# Mutational analysis of a nanobody against an S23 ribosomal protein

## The starting interface

The starting design was a 113-residue nanobody (VHH), modelled against helices and adjoining loops of the S23 ribosomal protein of Desulfofervidus auxilii.

Target sequence: MAWRHLKNLKGKRNCFSINVPTFQRVNVHKEGKEEMEKGKYGQIKHFTDIEAWKLGREIRKSIYTLVKTLPNEEKYNLNSQMRRAAISTTANIAEGYGRYHYQENIQFCRQSRGSMYEMQDHLITCLDEGYITKEDYDRMYSLTKNAIRAINGYIKLLQRQQQAERERETENRK

Starting nanobody: QVQLQESGGGLVQPGGSLRLSCAASGTDVSKTTMGWYRQAPGKERELVASINSDSVTRYAESVEGRFTISRDNVKNTLYLQMNSLKPEDTAMYYCRDFNTKSWGQGTQVTVSS

This is the structural model for those sequences.
Amino acid sequence: MAWRHLKNLKGKRNCFSINVPTFQRVNVHKEGKEEMEKGKYGQIKHFTDIEAWKLGREIRKSIYTLVKTLPNEEKYNLNSQMRRAAISTTANIAEGYGRYHYQENIQFCRQSRGSMYEMQDHLITCLDEGYITKEDYDRMYSLTKNAIRAINGYIKLLQRQQQAERERETENRK
Amino acid sequence: QVQLQESGGGLVQPGGSLRLSCAASGTDVSKTTMGWYRQAPGKERELVASINSDSVTRYAESVEGRFTISRDNVKNTLYLQMNSLKPEDTAMYYCRDFNTKSWGQGTQVTVSS
């Protein structure tokens, strides 16, 4: 299996880091002020800067590796469903980012969160069927839990930015 | 009717080796996912290693590098080569056919000084 032989690590399944050089980000020091204060601690210049997206990418990579060991009888069932949920996790964050209205972005983030919970259910199924080890389950479940925490935080950030925009618009109409 | 017969267990010193065998009938080990599980006293049965019909393998972290799952399609037999055995590997070992969810009767492995 060439794919397995290309892995650099014994253990093979503990790579949940999303610091992959495939996406190169410019390290730009934006001093200041921005005022932009609302985005200061979460300086987001692209959806790949979003922590929930980074964690979703880790989930997606890990799932694509994990499903290769599932029984072939699951190819068009559990295997397919897990891959679709993993893709949906990152794709919905990216699509929401591309929307101009905060409410649309928030709706896509909620869809991504739904896919993260769906993934937890699939992992429970894998464990119940004996397809994965307890260690694999614990690692993947922890990653989904962290992704859910991150998307909740991102939704709150968007809600605060939405409220701040509404307040500026009300002030301008006076 | 799937029948799975494990053998090859026994008493071995730490650092020793054993090879477990699972003779199968009523199923083709080359066309299904097969696995080895173990159950220590007071614990739940856990997956140790699996091999699917494309020969992709999975190992529990505690045994990776020490255990090797394989099969002989002519003999219709699944194997688990266990090297560098530790007292923590002491358990009843079971063979499983994932497609039919059939289990064998188990073979005892005891690692003790």

All structures and outcomes below were computed, so they are plausible predictions that no measurement has confirmed. Numbering is sequential along each chain, not by an antibody scheme.

The binder's CDR2 lay along target Leu66 to Asn72, with its Arg58 forming a salt bridge to target Asp136. Thr33 of CDR1 and Phe98 of CDR3 rested on target Pro71, while CDR3's Arg96 and Lys101 reached target Glu129. Framework residues Tyr37 and Leu47 covered target Gly130, Ile132 and Thr133. Each round mutated the baseline, the best binder up to that point.

## CDR2 and CDR3 around the target's Pro71 loop

In round 1, N52E and T57S sent computed binding sharply down. Binder Asn52 had hydrogen-bonded to the backbone of target Lys68, whereas Thr57 only grazed target Thr69. The variant could not be placed reliably. Glutamate cannot donate a hydrogen bond as asparagine does, a possible cause of the loss.

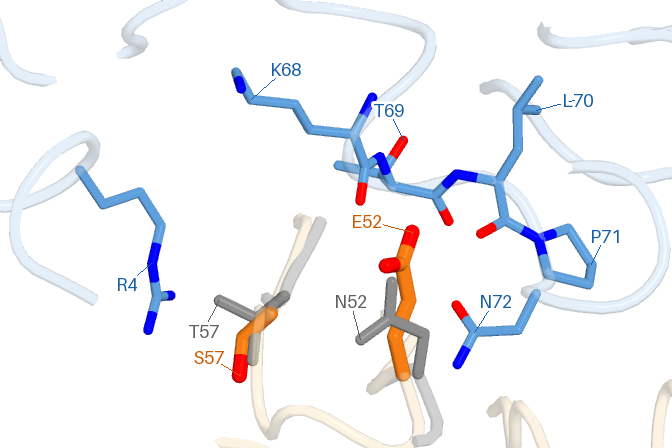
N52E and T57S, overlaid on the earlier pose near target Lys68 and Thr69, with old side chains gray, new ones orange and target residues blue. Each close-up shows one of several predicted models, with close polar atoms joined by dashes; a bond that most other predictions lack is treated as absent in the text.

Round 2 introduced F98M and N99E, which were predicted to stabilize the complex. Binder Met98 kept target Tyr131 but gave up Pro71. Asn99 had touched only target Glu73, whereas Glu99 lay along Pro71 to Glu73 and hydrogen-bonded to the Asn72 and Glu73 backbones, perhaps outweighing the nearby like charge. Binder Lys101 also gained a hydrogen bond to Tyr131. Both mutations entered the baseline.

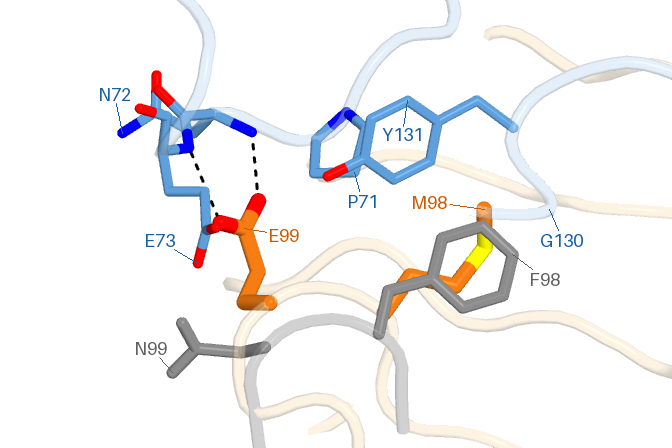
F98M and N99E beside target Pro71, Asn72, Glu73 and Tyr131.

With R96D and E99D in round 3, computed binding fell steeply. Binder Asp99 retained both backbone bonds, but Asp96 lost the arginine's bond to the target Glu129 backbone. Placing an acid near that glutamate probably added to the cost.

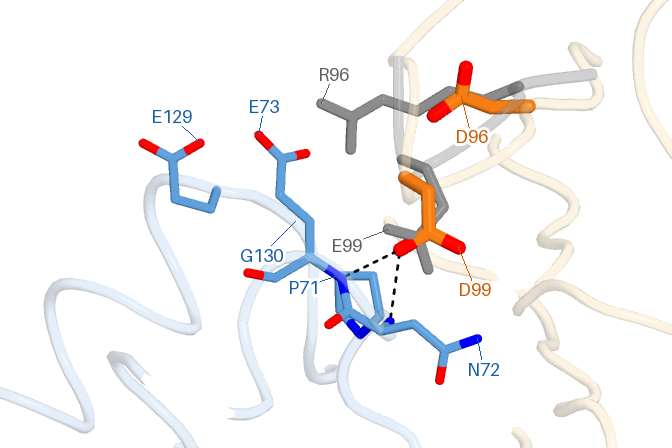
R96D and E99D with target Asn72, Glu73 and Glu129.

Round 4 combined V56D, M98I and E99D and was predicted to destabilize the complex. Binder position 56 remained in marginal contact, and Ile98 added target Pro71. The shorter Asp99, however, kept only its bond to the target Asn72 backbone, which may have contributed.

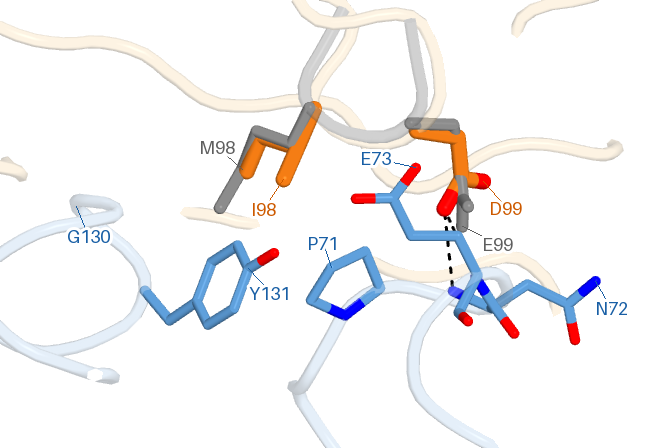
M98I and E99D near target Pro71, Asn72 and Tyr131.

V56D, R58K and E99D left computed binding about level in round 5, and the baseline stood. Binder Lys58 preserved the salt bridge to target Asp136 but lost the Leu66 contact and the Thr69 hydrogen bond. Asp56 merely brushed target Lys68, and this time Asp99 held both backbone bonds.

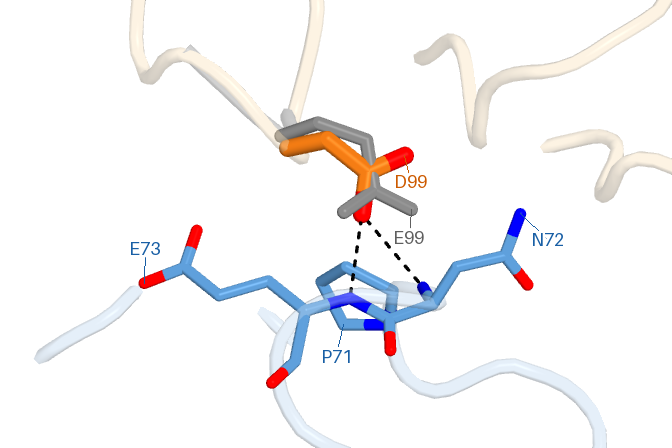
E99D alongside target Pro71, Asn72 and Glu73.

In round 6, S55D, V56D and M98L made little difference to predicted stability and were not retained. Binder positions 55 and 56 had little or no target contact before or after. Leu98 touched target Pro71 as well as Tyr131, suggesting that another aliphatic side chain could stand in for methionine.

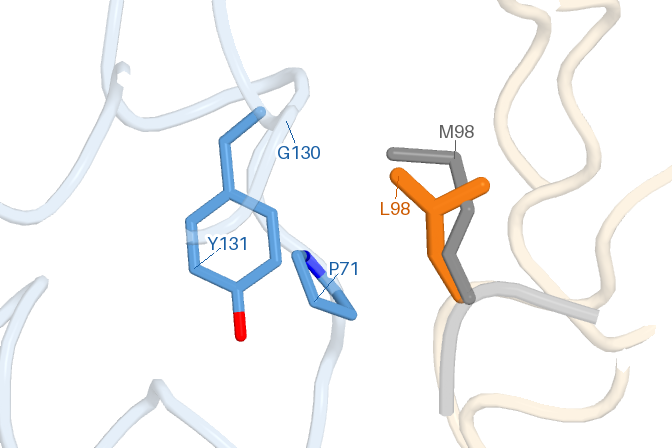
M98L with target Pro71, Gly130 and Tyr131.

## Contacts from target Glu129 to Asp136

Round 7 paired T33V with R96S and was predicted to destabilize the complex severely. No dependable pose emerged. The mutations removed a binder hydroxyl beside target Pro71 and the arginine bonded to the target Glu129 backbone, and their effects could not be separated.

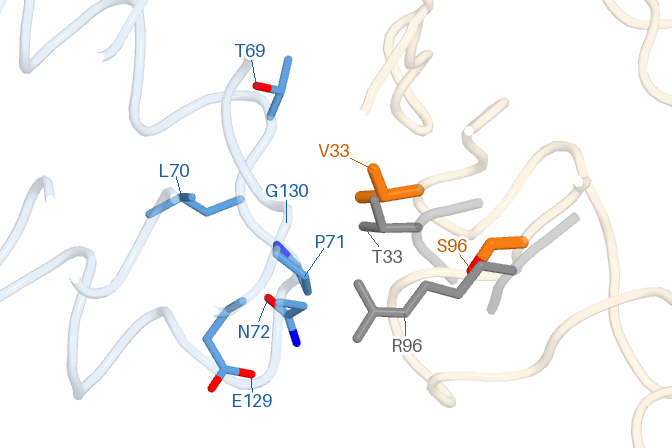
T33V and R96S near target Pro71, Glu129 and Gly130.

In round 8, R58N and Y59V sent computed binding sharply up. Binder Asn58 stayed against target Thr69 and replaced the Asp136 salt bridge with a hydrogen bond, giving up the Leu66 contact and Thr69 bond. Position 59 only skimmed target Thr133 in either form. Binder Ser53, Val56 and Ala60 gained contacts with target Asn72, Thr69 and Thr133, respectively, although Glu99 and Lys101 lost some. Smaller side chains may have let CDR2 settle closer. Both mutations were carried forward.

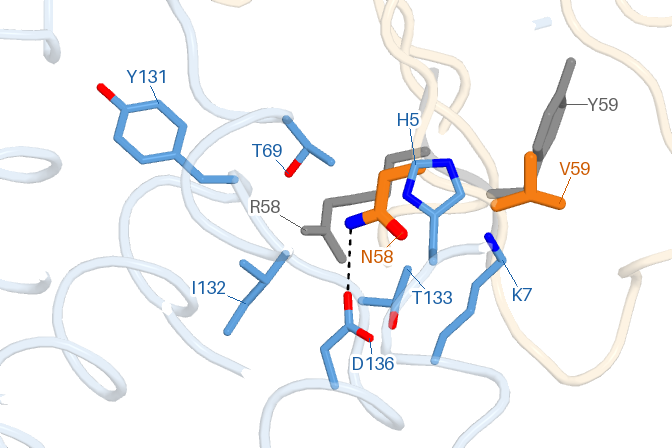
R58N and Y59V with target Thr69, Thr133 and Asp136.

V59A and R96Y lowered computed binding greatly in round 9. Binder Ala59 was as peripheral as the valine, while Tyr96 lost the bond to target Glu129 and found no stable partner. An aromatic ring apparently could not replace arginine's long, flexible hydrogen-bond donor.

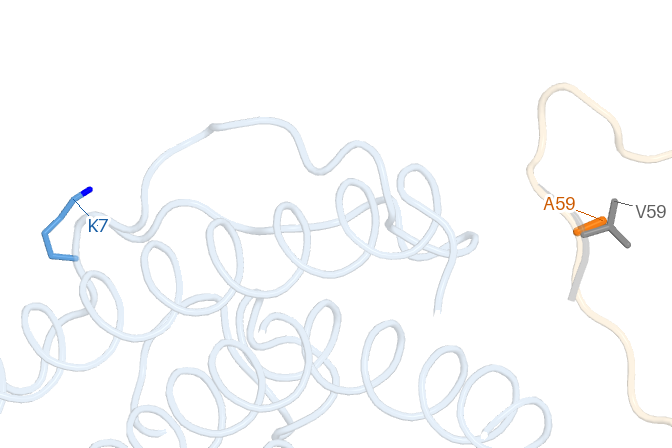
V59A shown with target Lys7.

Round 10, with S50I and R96K, was predicted to destabilize the complex strongly. The variant's placement was uncertain. Lysine kept the charge but may have lacked the geometry to bond to the target Glu129 backbone. Alternatively, isoleucine may have crowded binder position 50, where serine had made no lasting target contact.

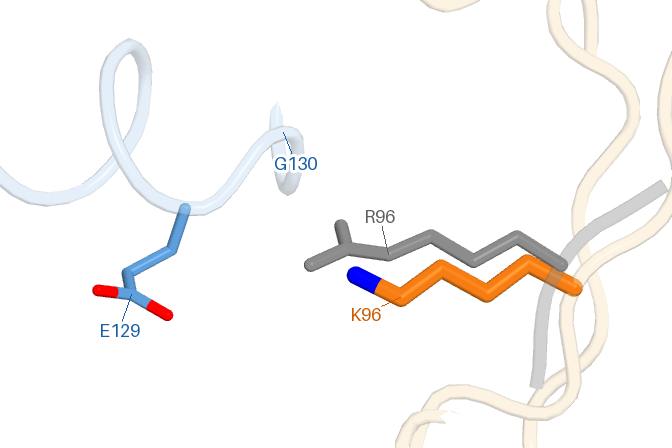
R96K beside target Glu129 and Gly130.

After R96Y and E99S in round 11, computed binding dropped far below the baseline. Binder Tyr96 only grazed target Glu129. Ser99 hydrogen-bonded to target Glu73 but gave up the glutamate's packing and its Asn72 backbone bond, and binder Ser62 lost a bond to target Glu135. Removing the like-charge pairing evidently did not compensate.

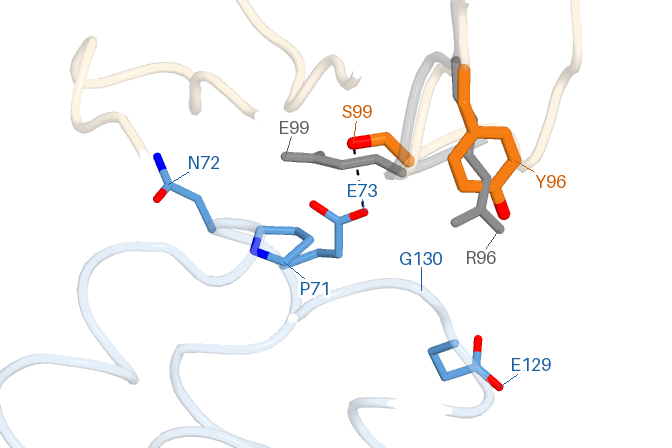
R96Y and E99S with target Asn72, Glu73 and Glu129.

## Binder position 56 beside target Lys68 and Thr69

In round 12, V56A and N58R were predicted to destabilize the complex. Binder Ala56 lost target Lys68, and Ser62 lost its bond to target Glu135. Arg58 recovered its former contacts, and binder Glu61 gained a salt bridge to target Arg139. As in round 8, the design with Asn58 fared better despite arginine's richer contacts.

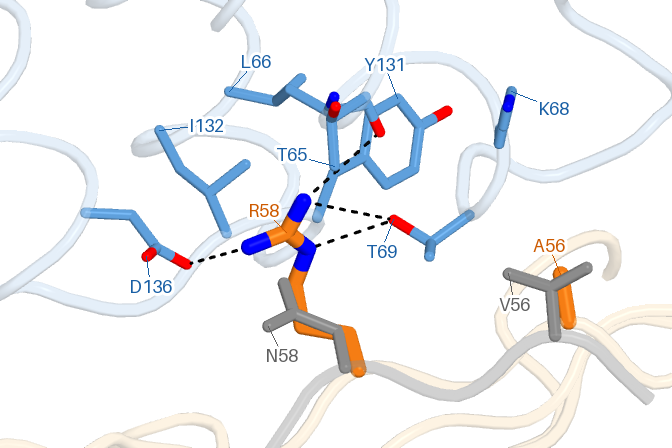
V56A and N58R near target Leu66, Lys68, Thr69 and Asp136.

V56D and V59Y brought a large fall in computed binding in round 13. Binder Asp56 lost the valine's packing against target Lys68 and Thr69, Tyr59 stayed peripheral, and Ser53 and Ser62 lost their hydrogen bonds to the target. V56D had been tolerated in rounds 5 and 6, so either the valine mattered more once closely packed, or the restored tyrosine undid that fit.

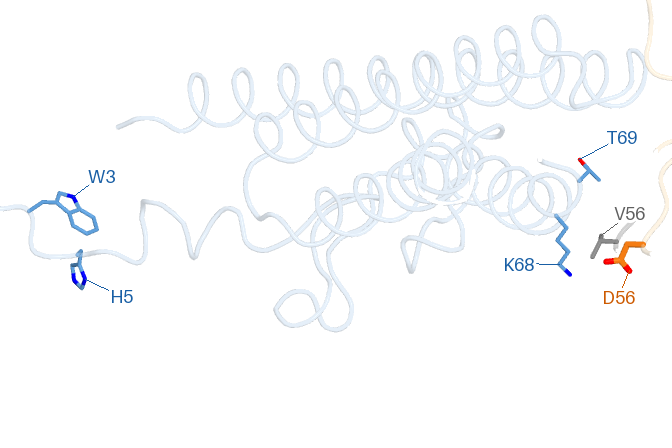
V56D beside target Lys68 and Thr69.

Round 14 combined V56T and K101E, with a marked predicted destabilization. The model yielded no trustworthy arrangement. Binder Lys101 had formed a salt bridge with target Glu129, which glutamate would be expected to repel, while threonine added polarity where Val56 had packed. Either could have been responsible.

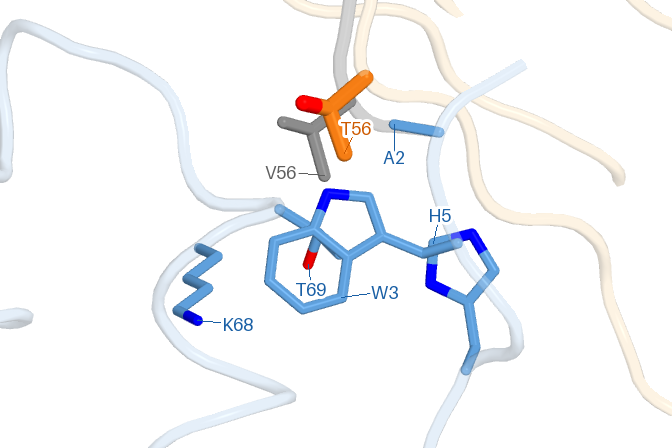
V56T, overlaid on the earlier pose near target Lys68 and Thr69.

## CDR1 and its neighbours at target Pro71 and Tyr131

In round 15, T33F, S53Q and M98K raised computed binding, and all were kept. The pose shifted, and binder Phe33 reached target Leu70 and Tyr131 in addition to Pro71. Gln53 lay against target Asn72 and bonded to its backbone and to Glu73, where serine had bonded only to Asn72. Position 98 moved from target Tyr131 to Pro71 and Glu73, while binder Glu99 lost its Pro71 contact and its like-charge pairing with Glu73. The ring plausibly took over methionine's hydrophobic role as lysine complemented the acidic surface, though no mutation was tested alone.

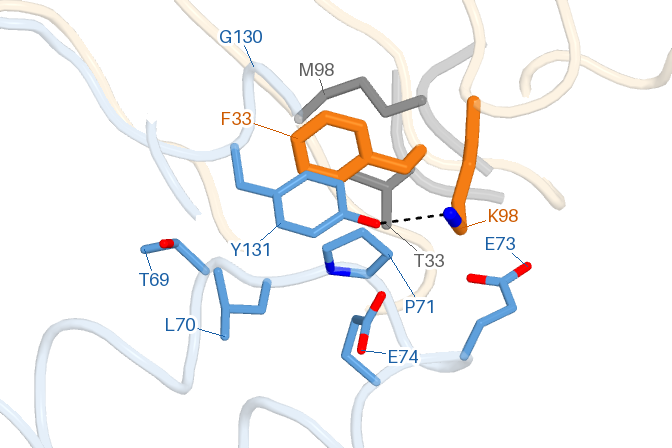
T33F and M98K with target Leu70, Pro71, Glu73 and Tyr131.

## The resulting design and the target's preferences

The best design came from round 15 and carried T33F, S53Q, R58N, Y59V, F98K and N99E. Its interface was modelled with confidence, and its computed binding was far above that of the start.

Final nanobody: QVQLQESGGGLVQPGGSLRLSCAASGTDVSKTFMGWYRQAPGKERELVASINQDSVTNVAESVEGRFTISRDNVKNTLYLQMNSLKPEDTAMYYCRDKETKSWGQGTQVTVSS

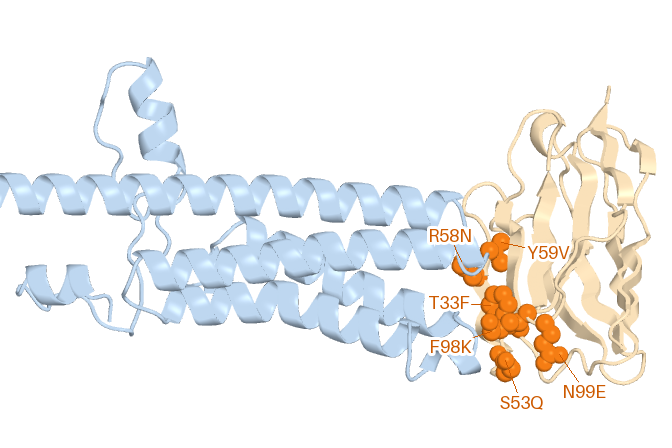
The whole final complex, with the target pale blue, the binder pale orange and side chains that differ from the start as orange spheres.

The predictions favored hydrophobic cover for target Leu70, Pro71 and Tyr131, bordered by polar contacts. An aromatic residue at binder position 33 supplied this together with Gln53 and Lys98. In CDR2, they favored a hydrogen-bond donor at 52, valine at 56, and compact Asn58 paired with Val59. Framework Tyr37, Leu47, Ala60 and Ser62 completed the interface along target Gly130 to Glu135 but were never varied.

They also favored keeping binder Arg96. Every variant that replaced it, even with lysine, fared far worse, although each carried a second mutation and Arg96 was not among the final design's main contacts. The other changes to avoid, likewise seen only in combination, were acids at binder positions 52 and 101, loss of a well-packed Val56, and a return to bulky residues at 58 or 59.